# Side-chain choices in a minibinder against a bacterial barrel protein

The starting design was a 65-residue minibinder that laid two helices against a largely helical patch of a bacterial stress responsive alpha-beta barrel domain protein. All structures and binding effects described here were computed, and none was tested by experiment.

Target sequence: MKKFVLLALSLSLAFMSSNSLADHHKKSSAKQSVYRHVVCFKFKDEATENQITAIEKAFAALPSKIKSITGYEWGTNVSPENLAQGYTHCFIVSFKNKKGLEAYLPHKDHKAFVEQLLPVLDKAFVIDFVAK

Starting binder: NESPSDKEFDRKLKRRYERMLQQLKDKLANLLAQAGGGDKEIERLIEQTKRDIAITEQMMGIIFP

Co-folded model of the target and the binder:
């Protein structure tokens, strides 16, 4: 009884270590299917702080309205390298797969966001990738 | 299956985009009529308005297939 319990605990610890490595590897493999939609904006010189803030808030409201969005984060450029080509804002919108993006693009709330954006937008830069 | 209110919202939204695009085209025509005088601000506005038209048309093609 006691020797069997000690052996089971030993195997449990070794099994837990192996399972922890396997679980980390599985999580790594699962991430390779995530679809990332990376969007950078440069706003017009005449765009006001209030107009830019309204766009930031409007974009941040989309995840609660568009169910295919699985992740959302954004920020303003803080890179010291001076390689951003005038882009000030970067938004990363994540989907389970490309079908999530295909539902997002024509979604009514995305269309309304784009209508609000275009008058204050100078240019956009977009890269989509599937995480490796 | 879109609801009747969703279809009406989408039609009204598309008409607003079409008006925005037409206003941009009219703006460009007016700016081009002022071109050739060496005014750098007019030249800047011409290039910005061309970009505005291009991105508006591209986005309309994506969101209204």
């Amino acid at each position: 009884m006691k020797k069997f319990v000690l052996l089971a605990l030993s195997l449990s610890l070794a099994f837990m270590s192996s399972n922890s490595l396997a679980d980390h590897h599985k999580k790594s493999s699962a991430k390779q299917s995530v679809y990332r939609h990376v969007v950078c904006f440069k706003f017009k010189d005449e765009a006001t702080e209030n107009q830019i803030t309204a766009i930031e808030k409007a974009f941040a409201a989309l995840p609660s309205k568009i169910k295919s969005i699985t992740g959302y984060e954004w920020g303003t450029n803080v890179s010291p390298e001076n390689l951003a080509q005038g882009y000030t804002h970067c938004f990363i919108v994540s989907f389970k797969n490309k079908k999530g993006l295909e539902a997002y693009l024509p979604h009514k709330d995305h269309k309304a966001f784009v209508e609000q954006l275009l008058p204050v937008l100078d240019k956009a830069f977009v890269i989509d990738f599937v995480a490796k | 299956n879109e609801s009747p209110s969703d279809k009406e919202f989408d039609r009204k939204l598309k008409r607003r985009y079409e008006r925005m695009l037409q206003q941009l085209k009219d703006k460009l025509a007016n700016l081009l009529a002022q071109a050739g005088g060496g005014d750098k601000e007019i030249e800047r506005l011409i290039e910005q308005t061309k970009r505005d038209i291009a991105i508006t048309e591209q986005m309309m093609g994506i969101i209204f297939p």

The binder's Tyr17 and Met20, on helix 1, and Ile55 and Met59, on helix 2, covered a hydrophobic strip formed by target Val114, Leu118 and Leu121. Around it, binder Asp10, Arg16, Arg51 and Asp52 made salt bridges to target Lys111, Glu115, Asp122 and Lys44, respectively. Each variant was built from and compared with the best design so far, called the reference.

## 1. Asp52Leu

Asp52Leu removed the helix 2 carboxylate that paired with target Lys44. The calculation strongly disfavored it. The leucine settled against target Leu121 and the binder shifted, suggesting that a hydrophobic contact could not replace a polar partner for the lysine.

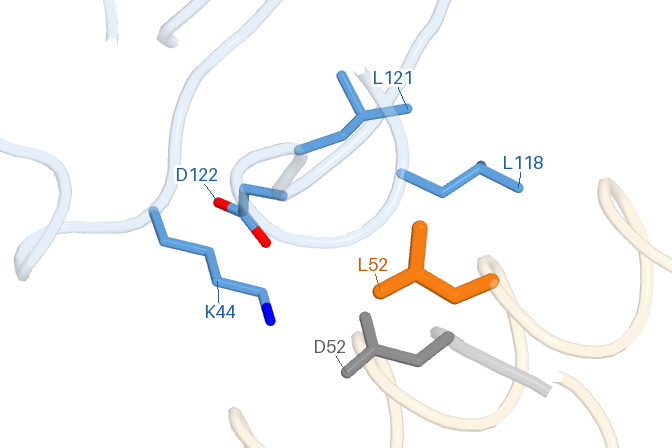
Asp52Leu, with the old side chain gray, the new one orange, and target Lys44, Leu118, Leu121 and Asp122 blue. Here and below, any dashes link polar atoms that lie close in one sampled model; only those that persist from model to model count as bonds in the text.

## 2. Asp10Asn + Met20Glu

On helix 1, Asp10 had paired with target Lys111, and Met20 had rested on target Leu118. The variant came out behind in the prediction. Asn10 still hydrogen-bonded to the lysine, but Glu20 found no lasting partner. Either the lost charge pair or the lost nonpolar cover could have been responsible.

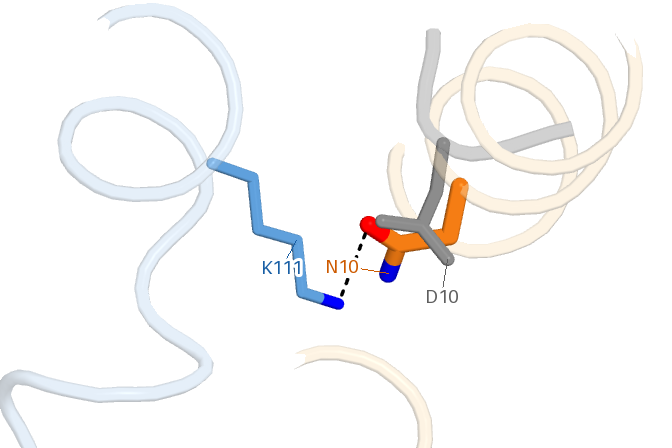
Asp10Asn beside target Lys111.

## 3. Tyr17Glu + Ile62Leu

Binder Tyr17 had lain across the strip, hydrogen-bonding to the backbone of target Lys111 and Glu115, while Ile62 met target Leu105. These edits were predicted to be deleterious. Glu17 sat near target Glu115, Leu62 only grazed its partner, and the binder moved. Charge repulsion and loss of the ring probably contributed.

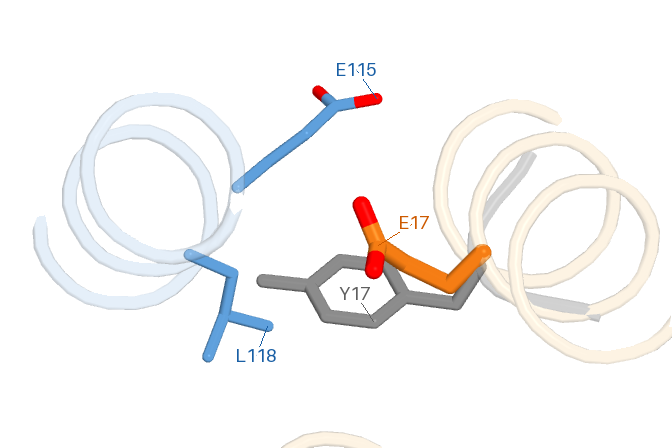
Tyr17Glu near target Glu115 and Leu118, with the old binder superimposed on the new pose.

## 4. Arg16His + Ile63Val

Binder Arg16 had bridged to target Glu115, and Ile63, at the end of helix 2, had touched target Lys111 and made a backbone hydrogen bond to it. The pair was predicted to be neutral. His16 hydrogen-bonded to the glutamate, while Val63 kept the lysine contact without the backbone bond. A new contact between binder Met59 and target Leu118 may have offset the losses.

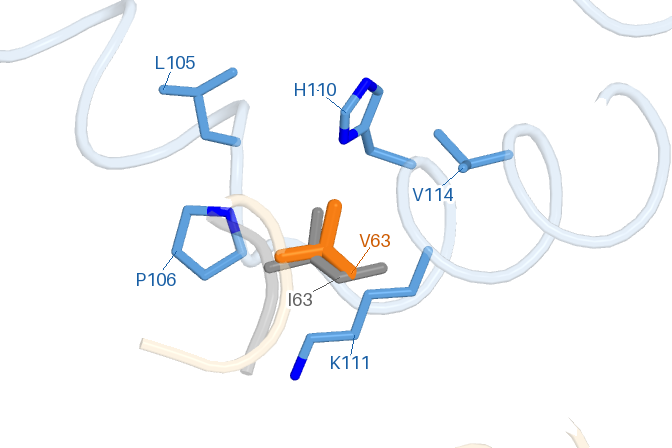
Ile63Val among target Leu105, Pro106, His110, Lys111 and Val114.

## 5. Arg16Ala + Ile62Tyr

These edits shortened the side chain paired with target Glu115 and enlarged the one against target Leu105. The variant fell far behind in the prediction. The binder could not be placed reliably, so no contacts were available to explain the result.

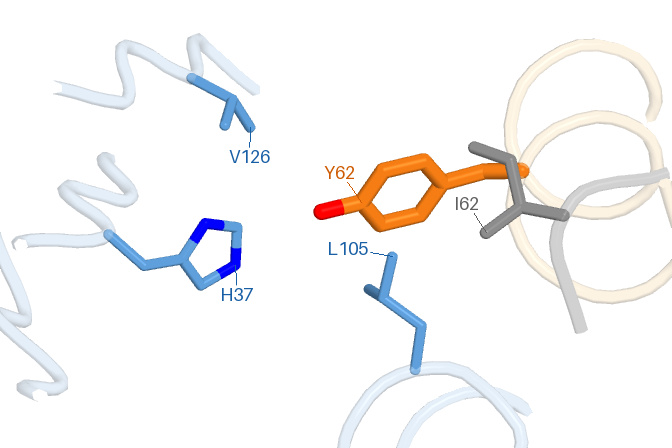
Ile62Tyr with target His37, Leu105 and Val126.

## 6. Gln48Arg + Phe64Gln

Gln48, on helix 2, had touched target Lys44 and hydrogen-bonded to target Asp122; Phe64, in the binder's tail, had leaned on target Lys111. The combination was predicted to be strongly deleterious. Arg48 paired instead with target Glu46, Gln64 made no persistent contact, and binder Tyr17 left target Val114. The new salt bridge apparently could not repay these losses.

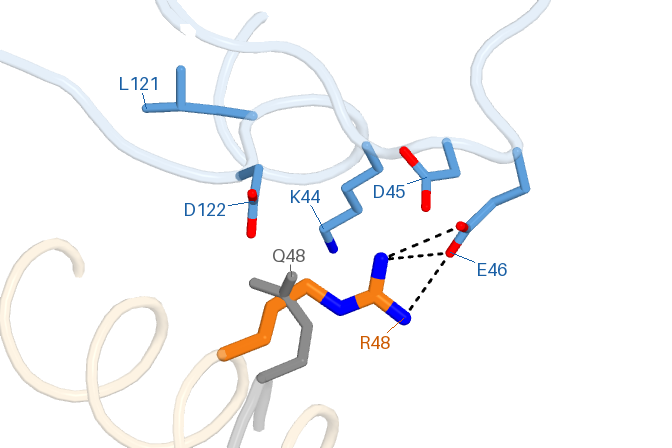
Gln48Arg near target Lys44, Asp45, Glu46, Leu121 and Asp122.

## 7. Tyr17Asn + Ile55Leu

The tyrosine bonded to the target backbone became a small amide, and the isoleucine on target Leu118 and Leu121 became its isomer. The calculation disfavored the variant. Leu55 preserved both contacts, whereas Asn17 scarcely reached target Glu115 and Leu118, making the tyrosine edit the likelier cause.

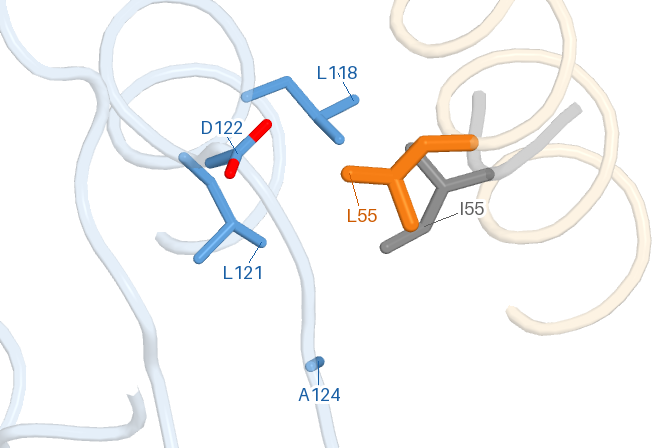
Ile55Leu with target Leu118, Leu121, Asp122 and Ala124.

## 8. Met59Gly

Met59Gly deleted the helix 2 side chain covering target Val114. It came out far behind in the prediction. Glycine offered no stable contact, and binder Tyr17 and Met20 lost their hold on target Val114 and Leu118, respectively. The methionine probably supported neighboring packing, and glycine may also have loosened the helix.

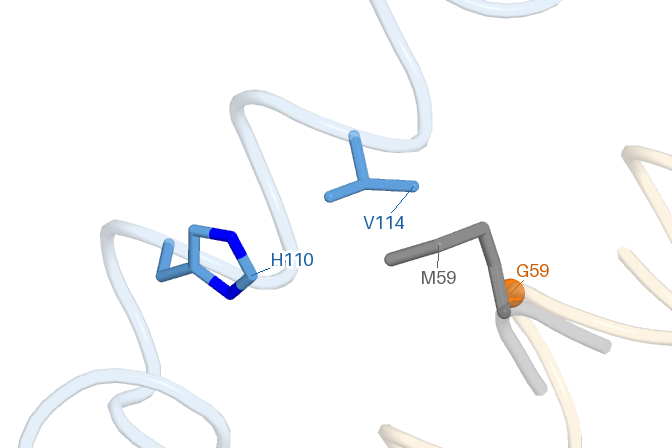
Met59Gly opposite target His110 and Val114.

## 9. Ile63Phe

With the starting design still the reference, Ile63Phe put a ring where isoleucine had met target Lys111. This edit was strongly favored by the calculation and was carried forward. Phe63 reached target His110 and Val114 as well as the lysine, although binder Ile62 and Phe64 lost their contacts. The larger side chain likely filled this end of the site more completely.

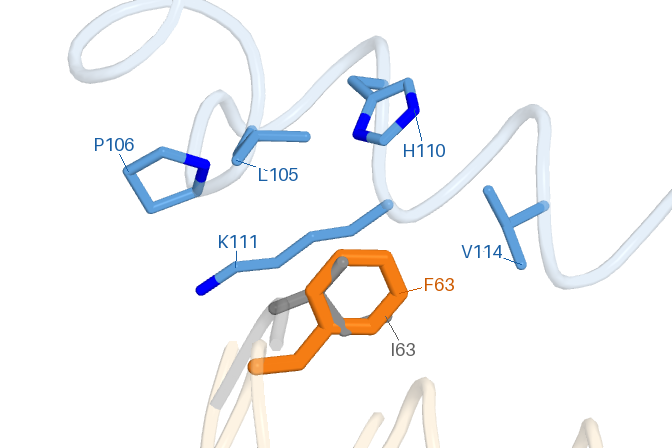
Ile63Phe among target Leu105, Pro106, His110, Lys111 and Val114.

## 10. Tyr17Met + Phe63Leu

In the new reference, binder Tyr17 bonded to the target backbone and Phe63 lay against target His110, Lys111 and Val114. Replacing both rings was predicted to be neutral, and the reference stood. Met17 only brushed the strip, but Leu63 held target Lys111 and Val114, and binder Ile62 regained target Leu105. Sizable nonpolar substitutes thus seemed tolerable, at least together.

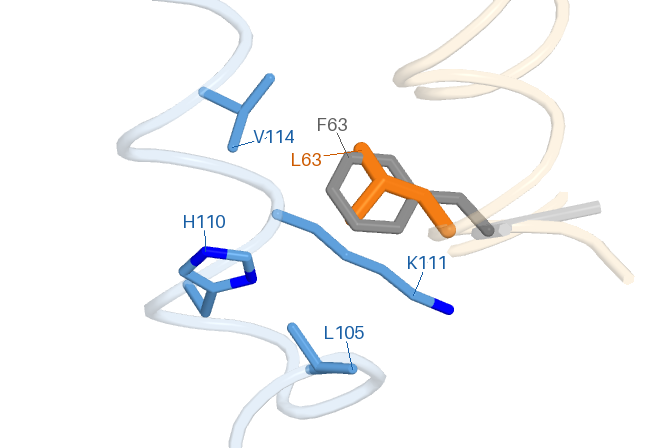
Phe63Leu with target Leu105, His110, Lys111 and Val114.

## 11. Phe9Tyr + Thr56Val

Phe9, on helix 1, had rested against target Lys108, while Thr56, on helix 2, had skimmed target Leu118. The variant came out about level in the prediction and was not kept. Both contacts were unchanged, suggesting that a hydroxyl mattered little at either position.

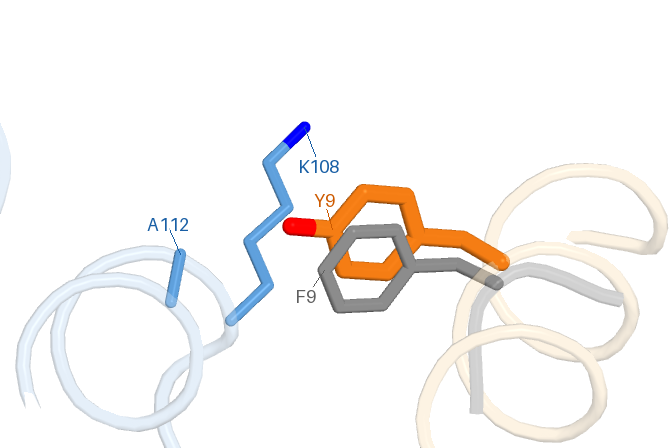
Phe9Tyr beside target Lys108 and Ala112.

## 12. Phe9Tyr + Arg44Lys

The same edit beside target Lys108 was combined with one at binder Arg44, which had bridged from helix 2 to target Asp45 and Glu46. The calculation showed no clear preference, leaving the reference in place. The new lysine paired only with target Asp45, and binder Thr56 closed on target Leu118. Retaining the positive charge may have sufficed.

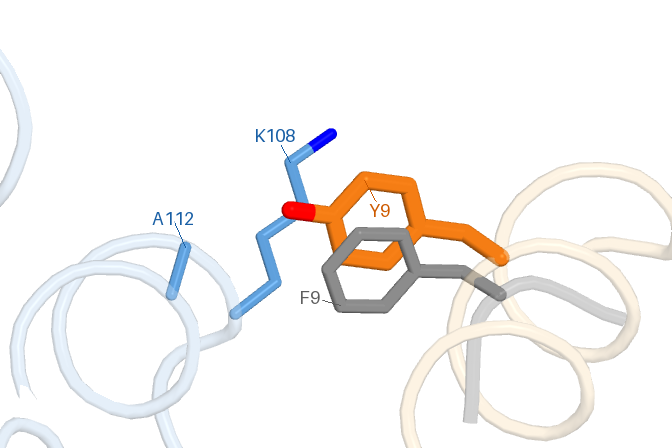
Phe9Tyr with target Lys108 and Ala112.

## 13. Glu2Met + Met20Tyr

Glu2, near the binder's amino terminus, had no regular target partner, whereas Met20 touched target Leu118. The pair was predicted to be beneficial, and both edits entered the reference. Tyr20 spanned target Leu118 and Pro119, and binder Thr56 also engaged that leucine. Because Met2 remained unengaged, the broader ring was the more plausible source of the gain, though it was not tested alone.

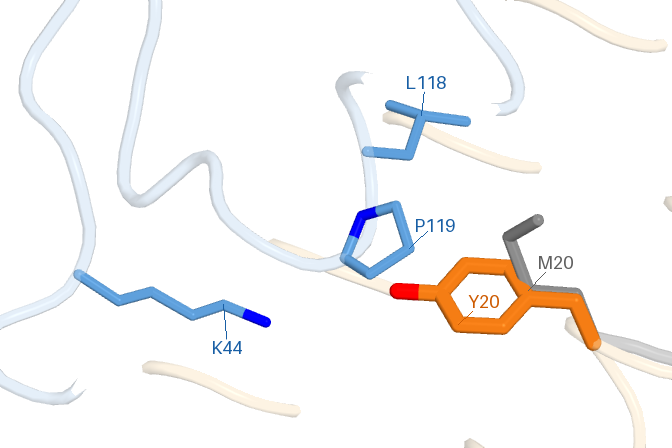
Met20Tyr near target Lys44, Leu118 and Pro119, with the old binder superimposed on the new pose.

## 14. Asp52Ser + Phe64Trp

Binder Asp52 still paired with target Lys44, while Phe64 by now lacked a consistent contact. This variant came out ahead in the prediction and became the reference. Ser52 hydrogen-bonded to the lysine, and Trp64 lightly touched target Lys111. Binder Tyr20 gained a hydrogen bond to the backbone of target Leu118, Gln48 bonded to target Glu46, and Tyr17 returned to target Val114. Unlike leucine, serine remained a polar partner, and its small size perhaps let its neighbors settle, but the two edits' contributions could not be separated.

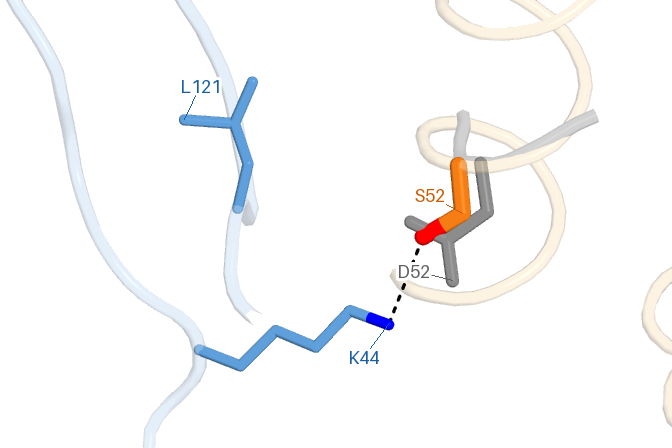
Asp52Ser beside target Lys44 and Leu121.

## 15. Tyr20Phe + Arg51Tyr

Binder Tyr20 had bonded to the backbone of target Leu118, and Arg51 had paired with target Asp122. The calculation strongly disfavored replacing them. Phe20 kept the nonpolar contacts without the hydrogen bond, while Tyr51 lay against target Asp122 and Lys123 and bonded to the backbone of target Ala124. Salt bridges to target Asp122, Lys108 and Asp45 disappeared, so lost polar interactions were a likely cause.

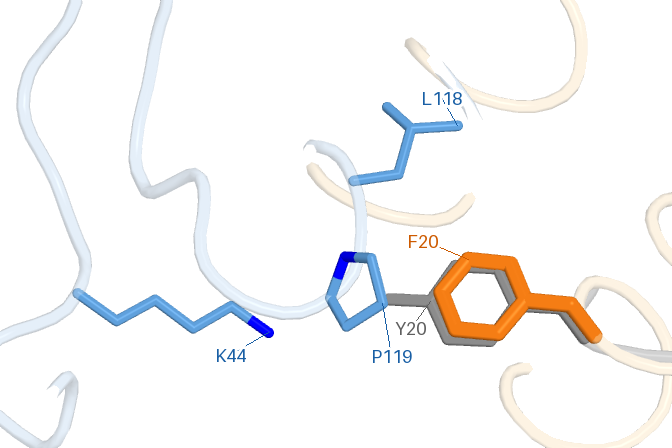
Tyr20Phe with target Lys44, Leu118 and Pro119.

## 16. Glu41Phe + Arg44Ala

On helix 2, Glu41 had sat near the like charge of target Glu46, and Arg44 had bridged to target Asp45 and Glu46. The edits were predicted to be highly deleterious. The binder changed position, bringing Phe41 onto target Val114 and Ala44 onto target Leu118. Exchanging a charged anchor for a nonpolar patch may have drawn this part of the helix toward the strip.

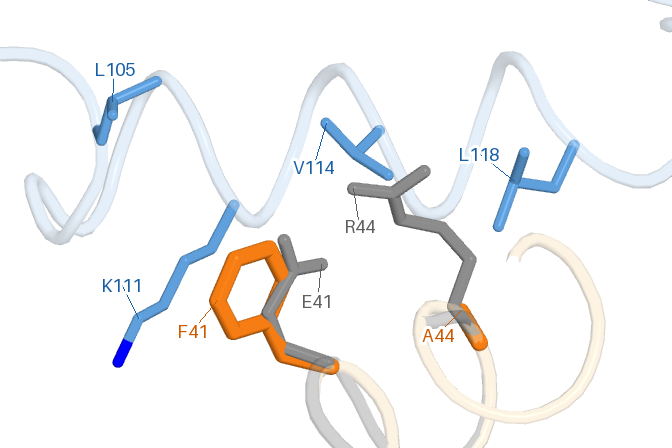
Glu41Phe + Arg44Ala with target Leu105, Lys111, Val114 and Leu118, the old binder superimposed on the new pose.

## The final design and what the target favored

The best design was variant 14, carrying Glu2Met + Met20Tyr + Asp52Ser + Ile63Phe + Phe64Trp. It came out far ahead of the start in the prediction, with a confidently modeled interface.

Final binder: NMSPSDKEFDRKLKRRYERYLQQLKDKLANLLAQAGGGDKEIERLIEQTKRSIAITEQMMGIFWP

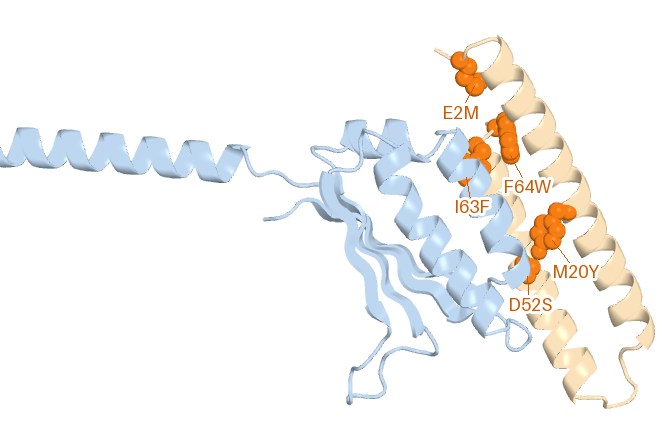
The final complex, with the target pale blue, the binder pale orange, and side chains that differ from the start as orange spheres.

The predictions favored substantial nonpolar side chains over the target's hydrophobic strip, supplied by binder positions 17, 20, 55, 59 and 63. The clearest single gain came from phenylalanine at 63, although leucine there was tolerated alongside methionine at 17. Tyrosine appeared to suit position 20, where it combined broad contact with a hydrogen bond to the target backbone.

Around this center, the predictions favored complementary polar groups on the binder: aspartate or serine at 52 for target Lys44, a positive residue at 44 for target Asp45, and arginine or histidine at 16 for target Glu115. Binder Asp10, Gln48 and Arg51 also seemed worth keeping, though each was edited only in a pair. The calculation most clearly disfavored glycine at 59 and leucine at 52. Paired edits also argued against short polar or acidic residues on the strip, and against giving up the peripheral salt bridges for nonpolar surface.